Mutations in a minibinder against a cyanobacterial OCP N-terminal domain protein

The target was a protein from Cyanobacteriota containing an orange carotenoid protein (OCP) N-terminal domain, and the sequence used may represent a single domain of it.

Target sequence: MALYTEIKSDFNKAVEIFDSFTTDDKLALLWFIYEKMGNSITPAAPNAAEPAIAGGLFEQVGEKSQEEQLEIMRDIVSRKDTEYSRQYGGFSANTKLAFWYFLAKGMVEGLIIPMPDQYDLGDAENEWLGSIESLEFNTQITVLRELADHMGIDPTANVSV

The binder was a minibinder of 71 residues, with this starting sequence: SRRRRSKAELLALARRETEEWARENGIDAVVFLLLFDTPDMESEEVNVNAQIKDKEDGVEYDLDIYVPRWQ

The predicted pose of the binder on its target:
């Protein structure tokens, strides 16, 4: 508990600014971050017989049309109440981060809808991206984890009374 | 004279540490690791995040594992 609280408080500004962006700008920013930092993040399962915990949701998304894939990604980012957003919301922060890594890798490999050829970020989004790029590496990773953790919805939200 | 460990070596160290933790806590676990490193980092330790899921009750744990970059 104390560890999560301390890390979260250190980076709330970056998350608050990101939360102000449009859904599609948020998706684009995640892609541009992967493009710059993707080689610095290496997921690994403990053995070949055990799938990555995020892999089941990734496989489900991969089975959809590109239009459906994009809508699922938008729904998770905007915290829309969907089955996919609830499934994502049940993941730990690390699994959420891994899920976005798998999606971005899938975009490169052709399994997931690719980034448009030209996507123009606004001035605020470029400034935000530049501020993230200037951070120390460990700080960059902590911010990214918190961004991912703020997406999706609590899988139990409708069952509480 | 020190040698920078590879990603595979760092992950193997982190896996061993995480599996020892699970064993010490009586957890039969699925372990997923996420290594964060870049070639230009020179710090003595590397952070590897471990997500551990107990196969029996589904409870999940997040650990920060720190392993030595150099050997």
């Amino acid at each position: 508990m104390a560890l999560y609280t301390e890390i979260k408080s250190d980076f709330n500004k970056a998350v608050e600014i990101f939360d102000s962006f449009t859904t599609d700008d948020k998706l684009a920013l995640l892609w541009f971050i992967y493009e710059k930092m993707g080689n610095s993040i290496t997921p690994a399962a403990p053995n070949a017989a055990e799938p990555a915990i995020a892999g089941g949701l990734f496989e489900q998304v991969g089975e959809k049309s590109q239009e459906e894939q994009l809508e699922i990604m938008r729904d998770i980012v905007s915290r829309k109440d969907t089955e996919y957003s609830r499934q994502y919301g049940g993941f730990s922060a690390n699994t959420k981060l891994a899920f976005w890594y798998f999606l971005a890798k899938g975009m490169v490999e052709g399994l997931i809808i690719p980034m448009p050829d030209q996507y123009d970020l606004g001035d605020a989004e470029n400034e935000w991206l530049g501020s993230i790029e200037s951070l120390e590496f460990n700080t960059q990773i902590t911010v990214l984890r918190e961004l991912a953790d703020h997406m999706g919805i609590d899988p139990t939200a409708n069952v509480s009374v | 004279s020190r040698r920078r460990r590879s990603k595979a070596e760092l992950l193997a160290l982190a896996r061993r540490e995480t599996e020892e933790w699970a064993r010490e806590n009586g957890i039969d676990a699925v372990v997923f690791l996420l290594l964060f490193d870049t070639p230009d980092m020179e710090s003595e330790e590397v952070n590897v995040n471990a997500q551990i899921k107990d196969k029996e009750d589904g409870v999940e744990y997040d650990l920060d594992i720190y392993v030595p970059r150099w050997q």

The site on the target comprised an extended segment from Ser40 to Pro46, a loop bearing Ala52 and Ile53, and largely helical surfaces around Asn94 and from Phe137 to Arg145. All structures and effects on binding came from computation, and none was measured. Each variant was built on and compared with the incumbent, the best design so far, and its mutations were carried forward only where stated.

1. The first variant had asparagine in place of Leu11 in the binder's first helix and serine in place of Asn49 in its second strand. Leu11 had rested on target Ala44, and Asn49 on target Asn94. The pair was predicted to diminish binding. Both new residues kept those partners, and Ser49 added a hydrogen bond to target Arg145. A poorer hydrophobic cover for Ala44 may have outweighed that bond, although neither mutation was tested alone.

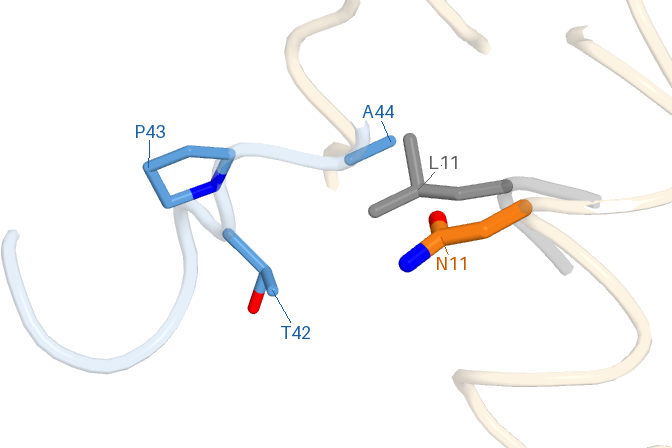
Asparagine in place of Leu11 near target Thr42, Pro43 and Ala44, with the old side chain gray, the new one orange and target residues blue. Each close-up shows one of several predicted models, with close polar atoms joined by dashes; some don't hold up in repeat predictions, and the text doesn't count them.

2. Isoleucine was introduced in place of Asn49, the binder residue lying against target Asn94. This was predicted to be deleterious. Ile49 still touched Asn94, while binder Arg15 lost its packing against target Pro46. The local contacts offered no clear explanation.

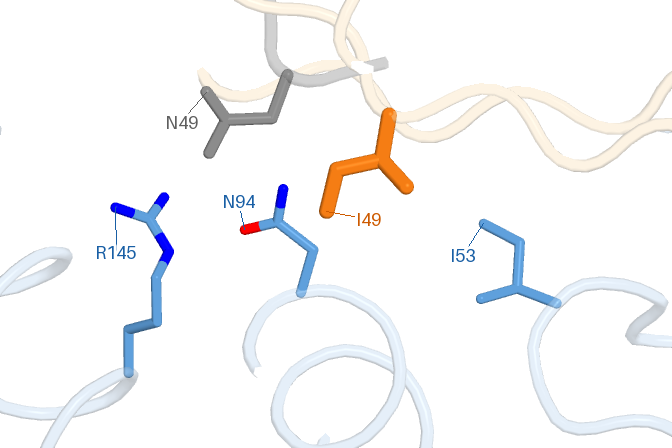
Isoleucine in place of Asn49, with target Ile53, Asn94 and Arg145.

3. The binder's first strand received asparagine in place of Leu34 and tryptophan in place of Leu35. Leu34 had nestled among target Ile41, Pro43 and Leu97, while Leu35 had packed against target Thr42 and paired with its backbone. The mutations were predicted to diminish binding sharply, and no reliable bound structure emerged. A polar amide in a hydrophobic patch, a bulky ring beside the paired strands, or both could have been responsible.

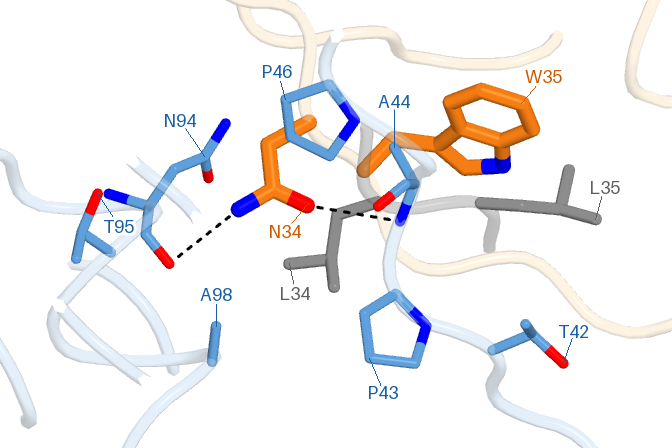
Asparagine in place of Leu34 and tryptophan in place of Leu35, with target residues including Thr42, Pro43 and Ala98.

4. This variant carried isoleucine in place of Leu33, whose backbone had been hydrogen-bonded to that of target Ala44. The predicted effect was deleterious, and the binder could not be placed with confidence. Isoleucine generally suits strands, so the cost may have come from how its differently branched side chain fitted among its neighbours.

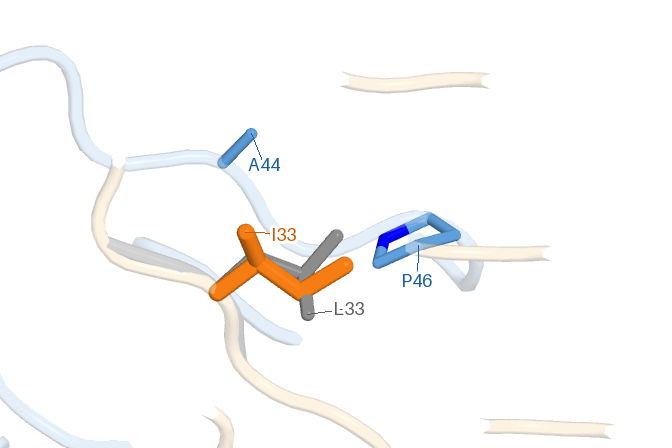
Isoleucine in place of Leu33, beside target Ala44 and Pro46.

5. In the binder's third strand, threonine was tried in place of Asp62, which had formed hydrogen bonds to target Ser92 and Asn94. The mutation was predicted to be strongly deleterious. The binding geometry became uncertain. Asp62 lay at the start of a target helix, where a carboxylate can accept hydrogen bonds from exposed backbone amides, and neutral threonine probably could not fill that role.

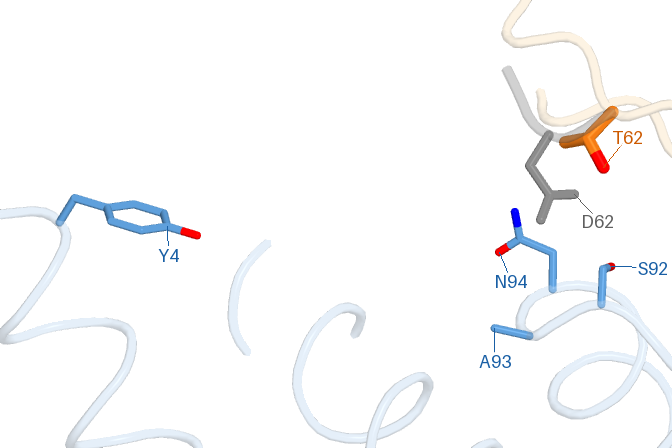
Threonine in place of Asp62, with target Ser92, Ala93 and Asn94.

6. Glutamate in place of Leu34 was combined with aspartate in place of Glu60. Leu34 had contacted target Ile41, Pro43 and Leu97, whereas Glu60, in the third strand, had only grazed target Ser92. Together they were predicted to diminish binding greatly, leaving no dependable model of the complex. Burying a charge at position 34 seemed the likelier cause, though the variant did not isolate it.

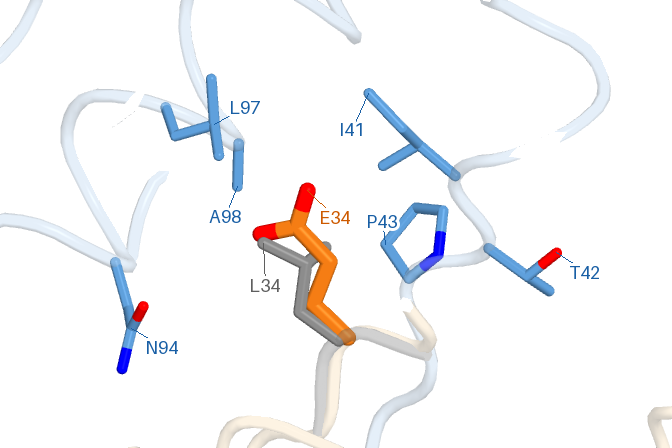
Glutamate in place of Leu34, with the variant laid onto the earlier design's pose near target Ile41, Pro43 and Leu97.

7. The binder was given aspartate in place of Thr38, a loop residue touching target Phe137, and threonine in place of Asp62, the partner of target Ser92 and Asn94. The combination was predicted to be deleterious. Its placement on the target was unresolved, plausibly because the carboxylate at position 62 was again missing. The penalty was smaller than with Thr62 alone, but there were no trustworthy contacts to show why.

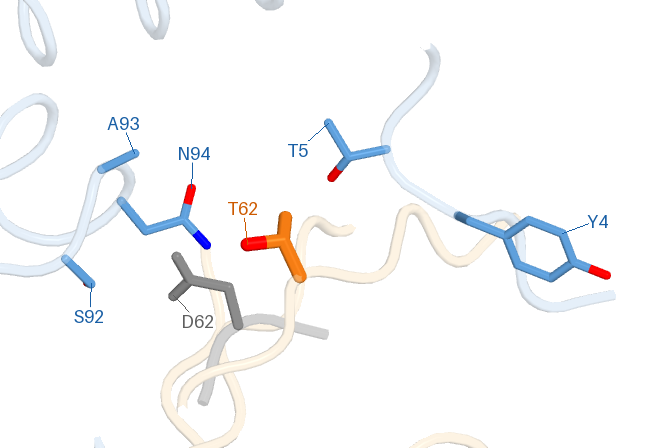
Threonine in place of Asp62, shown with target Tyr4, Thr5 and Ser92 to Asn94.

8. Tyrosine went in place of Lys53, a second-strand residue that had made only marginal contact with target Ile53. It was predicted to diminish binding. The ring settled against the target isoleucine, as did binder Glu60. These added contacts did not account for the result, and showed that more packing need not bring a better prediction.

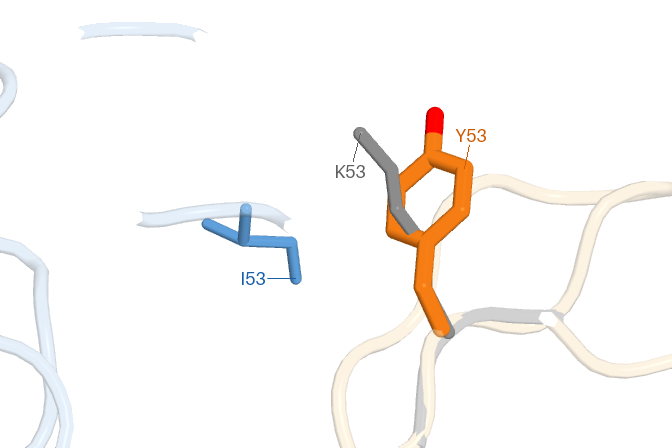
Tyrosine in place of Lys53 beside target Ile53, with the old binder laid onto the new pose.

9. Asparagine in place of Phe32 accompanied isoleucine in place of Asn49. From the first strand, Phe32 had reached target Pro43, Ala44, Ala45, Ala52, Ala98 and Phe102, while Asn49 had met target Asn94. A strongly deleterious effect was predicted, with no well-defined bound arrangement. Since Ile49 alone had cost less, removing the aromatic ring from its hydrophobic surroundings probably added much of the damage.

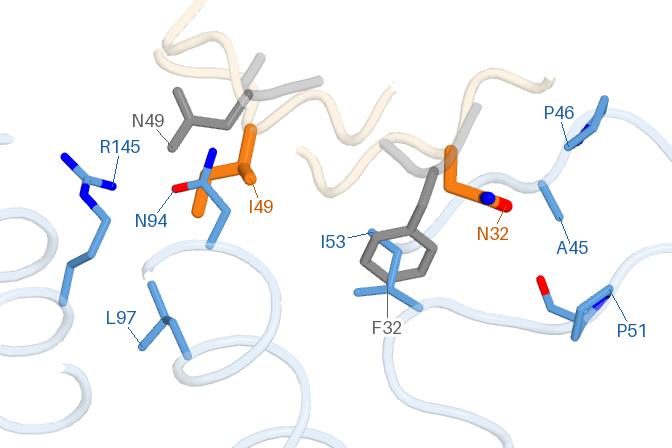
Asparagine in place of Phe32 and isoleucine in place of Asn49, with target residues including Ala45, Pro46 and Asn94.

10. This variant had aspartate in place of Glu19, a helix residue with no consistent target contact, and phenylalanine in place of Leu34, which had sat against target Ile41, Pro43 and Leu97. The mutations were predicted to diminish binding severely. The complex could not be modelled reliably. The ring may have been too large for the space that leucine filled, although aspartate, a poor helix former, could also have unsettled the binder.

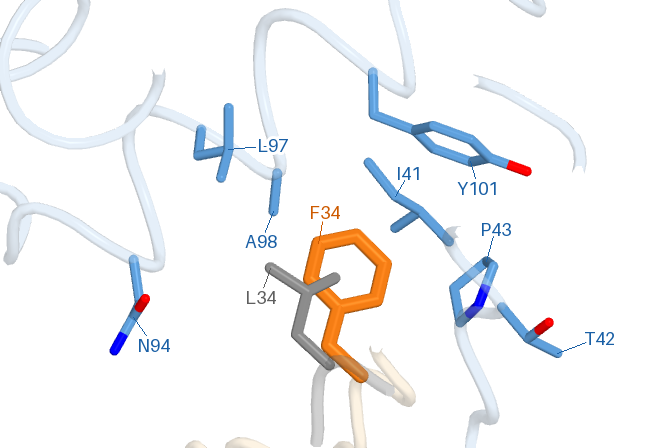
Phenylalanine in place of Leu34, among target Ile41, Pro43, Leu97 and Tyr101.

11. The first strand took alanine in place of Leu33 and valine in place of Phe36. Leu33 had paired with the backbone of target Ala44, and Phe36 had bridged target Ile41, Leu97, Phe137 and Ile141. This was predicted to be highly deleterious, and the binder found no convincing position. Both mutations removed hydrophobic bulk, and valine was probably too short to span the surface under Phe36, but their shares could not be separated.

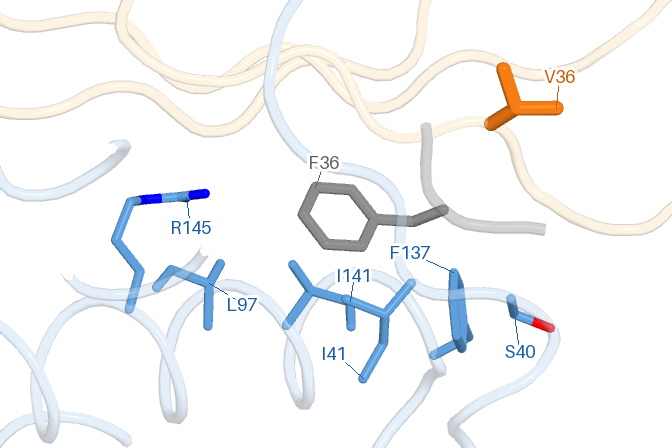
Valine in place of Phe36, with target Ile41, Leu97, Phe137 and Ile141.

12. Asparagine in place of Thr38 was paired with leucine in place of Asn47. Thr38 had leaned on target Phe137, and Asn47, in the second strand, had just brushed target Arg145. The pair was predicted to boost binding greatly, and this variant became the incumbent. Asn38 formed a hydrogen bond to target Ser40, and Leu47 packed against target Ile141. Binder Ala50 and Gln51 gained contacts with target Asn94, and binder Glu60 bonded to the backbone of target Ser92. Meanwhile, binder Lys7 lost its bond to target Asn39, and Phe36 its contact with target Leu97. Extending the hydrophobic interface may have seated the sheet better, but neither mutation could be credited alone.

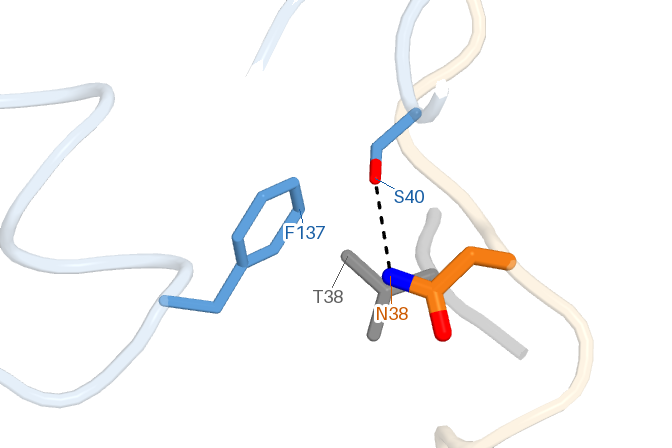
Asparagine in place of Thr38, with target Ser40 and Phe137.

13. On the new incumbent, glutamate was tested in place of Asp62, which had hydrogen-bonded to target Ser92 and the backbone of Ala93 and Asn94. The change was predicted to be strongly deleterious. Glu62 made only glancing contact with Ser92 and Asn94. Despite some gains elsewhere, the binder also lost the hydrogen bonds from Asn38 and Ala50 and the packing of Leu47 on target Ile141. With the charge unchanged, the extra methylene probably carried the carboxylate out of position.

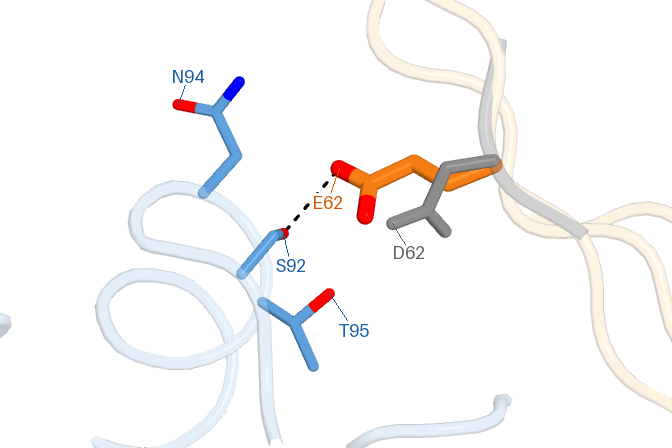
Glutamate in place of Asp62 near target Ser92, Asn94 and Thr95, with the old binder laid onto the new pose.

14. Threonine in place of Lys7 came with tryptophan in place of Ile52. Lys7, in the first helix, had hydrogen-bonded to target Thr42, and Ile52, in the second strand, had scarcely reached target Ile53. These mutations were predicted to diminish binding. Thr7 touched Thr42 without the hydrogen bond, and Trp52 remained at the margin, although binder Val30 gained contact with target Pro46. Either the lost bond or poorly accommodated tryptophan bulk could have contributed.

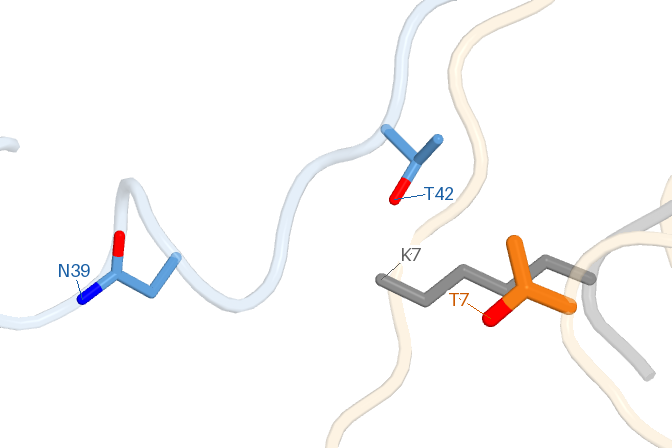
Threonine in place of Lys7, with target Asn39 and Thr42.

15. The second strand received threonine in place of Ala50, which had used its backbone to hydrogen-bond to target Asn94. The predicted effect was severely deleterious, and no credible complex was obtained. Threonine has the same backbone groups, so its larger, branched side chain may have crowded its neighbours and displaced the strand.

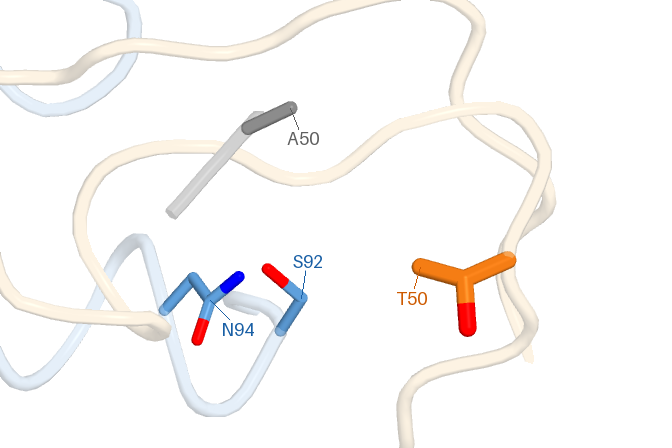
Threonine in place of Ala50, with the variant laid onto the earlier design's pose beside target Ser92 and Asn94.

16. This variant carried phenylalanine in place of Leu47, which had contacted target Ile141, and glutamate in place of Gln51, which had lain against target Asn94 and Thr95. The pair was predicted to diminish binding markedly. Phe47 stayed on Ile141, while Glu51 kept Thr95 but traded Asn94 for packing and a hydrogen bond to the backbone of target Ile53. Some packing was gained elsewhere, yet binder Asn49 and Ala50 lost their hydrogen bonds to Asn94, and Asn38 its bond to target Ser40. Either mutation might have shifted the second strand's hold on Asn94.

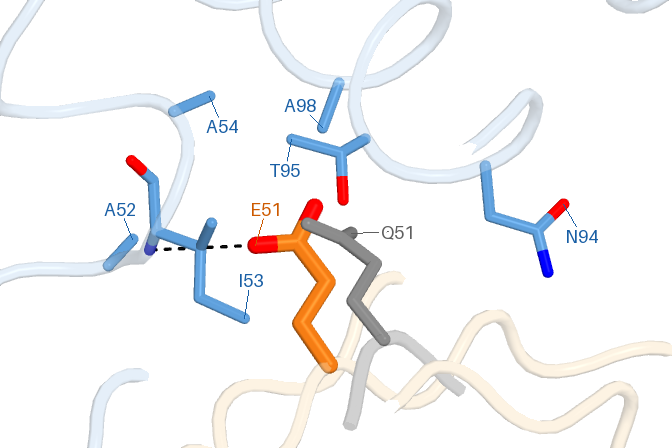
Glutamate in place of Gln51, with target Ile53, Asn94 and Thr95.

17. Tyrosine in place of Met41 was combined with glutamine in place of Asp62. Met41, in a binder loop, had rested on target Phe137, and Asp62 had engaged target Ser92 through Asn94. The combination was predicted to be highly deleterious. Tyr41 only skimmed target Glu136 and Phe137, Gln62 hardly met Ser92, and binder Ala50 and Gln51 lost contacts with Asn94. This fitted a need for aspartate at position 62, though the tyrosine may have added to the cost.

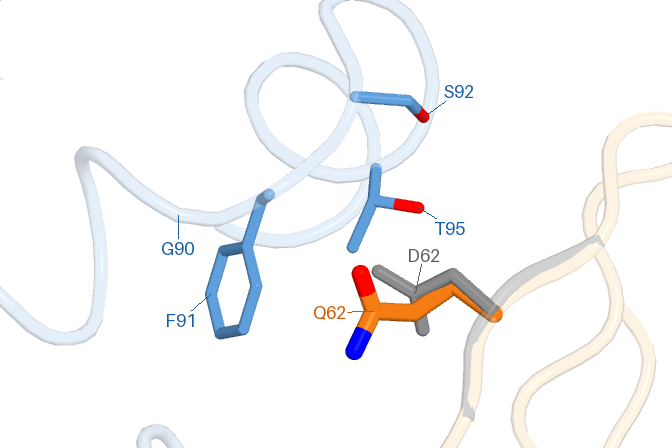
Glutamine in place of Asp62 near target Phe91, Ser92 and Thr95, with the old binder laid onto the new pose.

18. Isoleucine was again put in place of Asn49, which in this incumbent both touched and hydrogen-bonded to target Asn94. The mutation was predicted to be beneficial and was carried forward. Ile49 kept the packing without the hydrogen bond. Binder Asn38 and Met41 gained contact with target Phe137 and Glu136, respectively, and the backbone of binder Glu45 bonded to target Asn138. The bonds from Lys7 to target Thr42 and from Asn38 to target Ser40 disappeared. The same mutation had been unfavorable in variant 2, so its effect depended on Asn38, Leu47 or both. Positions 47 and 49 lie on the same face of the strand, and leucine and isoleucine may have formed a continuous hydrophobic surface there.

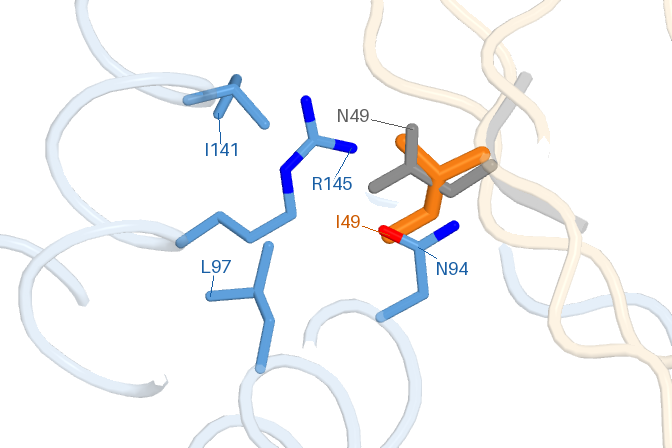
Isoleucine in place of Asn49, with target Asn94, Leu97, Ile141 and Arg145.

19. In the third strand, tyrosine was tried in place of Asp64, which had formed a salt bridge with target Arg145. It was predicted to diminish binding sharply, and the bound orientation became uncertain. Loss of the charge pair was a likely reason, perhaps compounded by the size of the ring.

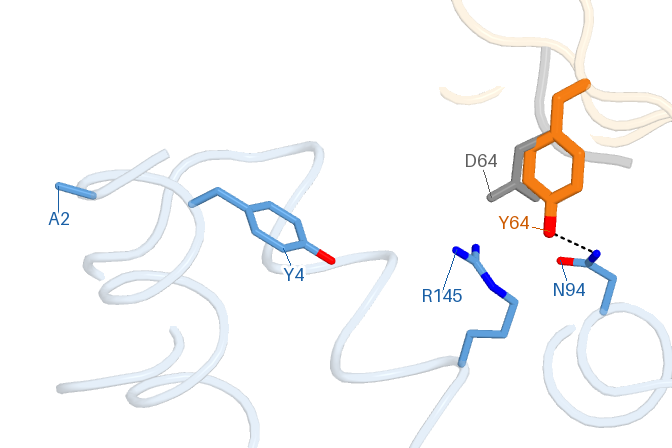
Tyrosine in place of Asp64, with target Ala2, Tyr4, Asn94 and Arg145.

Variant 18 ranked highest in the series and was predicted to bind far better than the starting design. It had asparagine in place of Thr38, leucine in place of Asn47 and isoleucine in place of Asn49, and its interface was modelled with confidence.

Final sequence: SRRRRSKAELLALARRETEEWARENGIDAVVFLLLFDNPDMESEEVLVIAQIKDKEDGVEYDLDIYVPRWQ

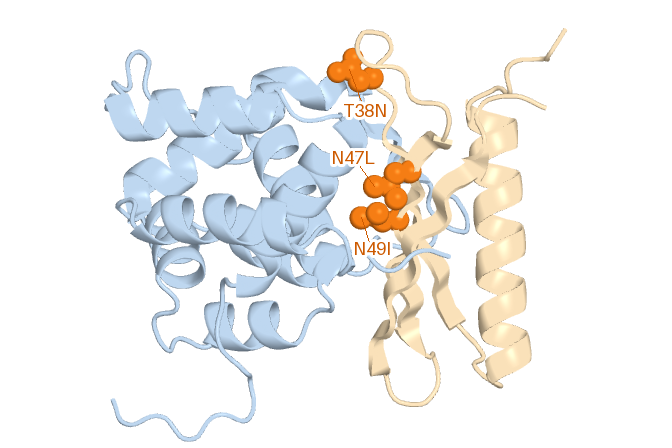
The whole final complex, with the target pale blue, the binder pale orange and the side chains that differ from the start as orange spheres.

Overall, the predictions favored a binder that paired its backbone, at positions 33, 35 and 37, with target Ala44, Thr42 and Ser40, and set hydrophobic side chains between those bonds. In the best design, Phe32 covered target Ala45 and Ala52, Leu34 met target Pro43, Ala98 and Tyr101, and Phe36 joined target Ile41, Phe137 and Ile141. Binder Asn38, Met41 and Leu47 extended the packing around Phe137 and Ile141. Isoleucine at position 49 was favored only once Asn38 and Leu47 were present.

Among polar contacts, the predictions favored a short carboxylate at binder position 62 against target Ser92 to Asn94, an acidic residue at 64 opposite target Arg145, and a small residue at 50 whose backbone could reach Asn94. They disfavored every replacement tried for Asp62, as well as variants with polar residues at 32 or 34, a larger ring at 34 or 47, or a smaller side chain at 36, although those hydrophobic positions were changed in these ways only alongside other mutations. Even conservative exchanges at 33 and 62 were predicted to be deleterious, suggesting that side-chain length and shape mattered here along with chemical class.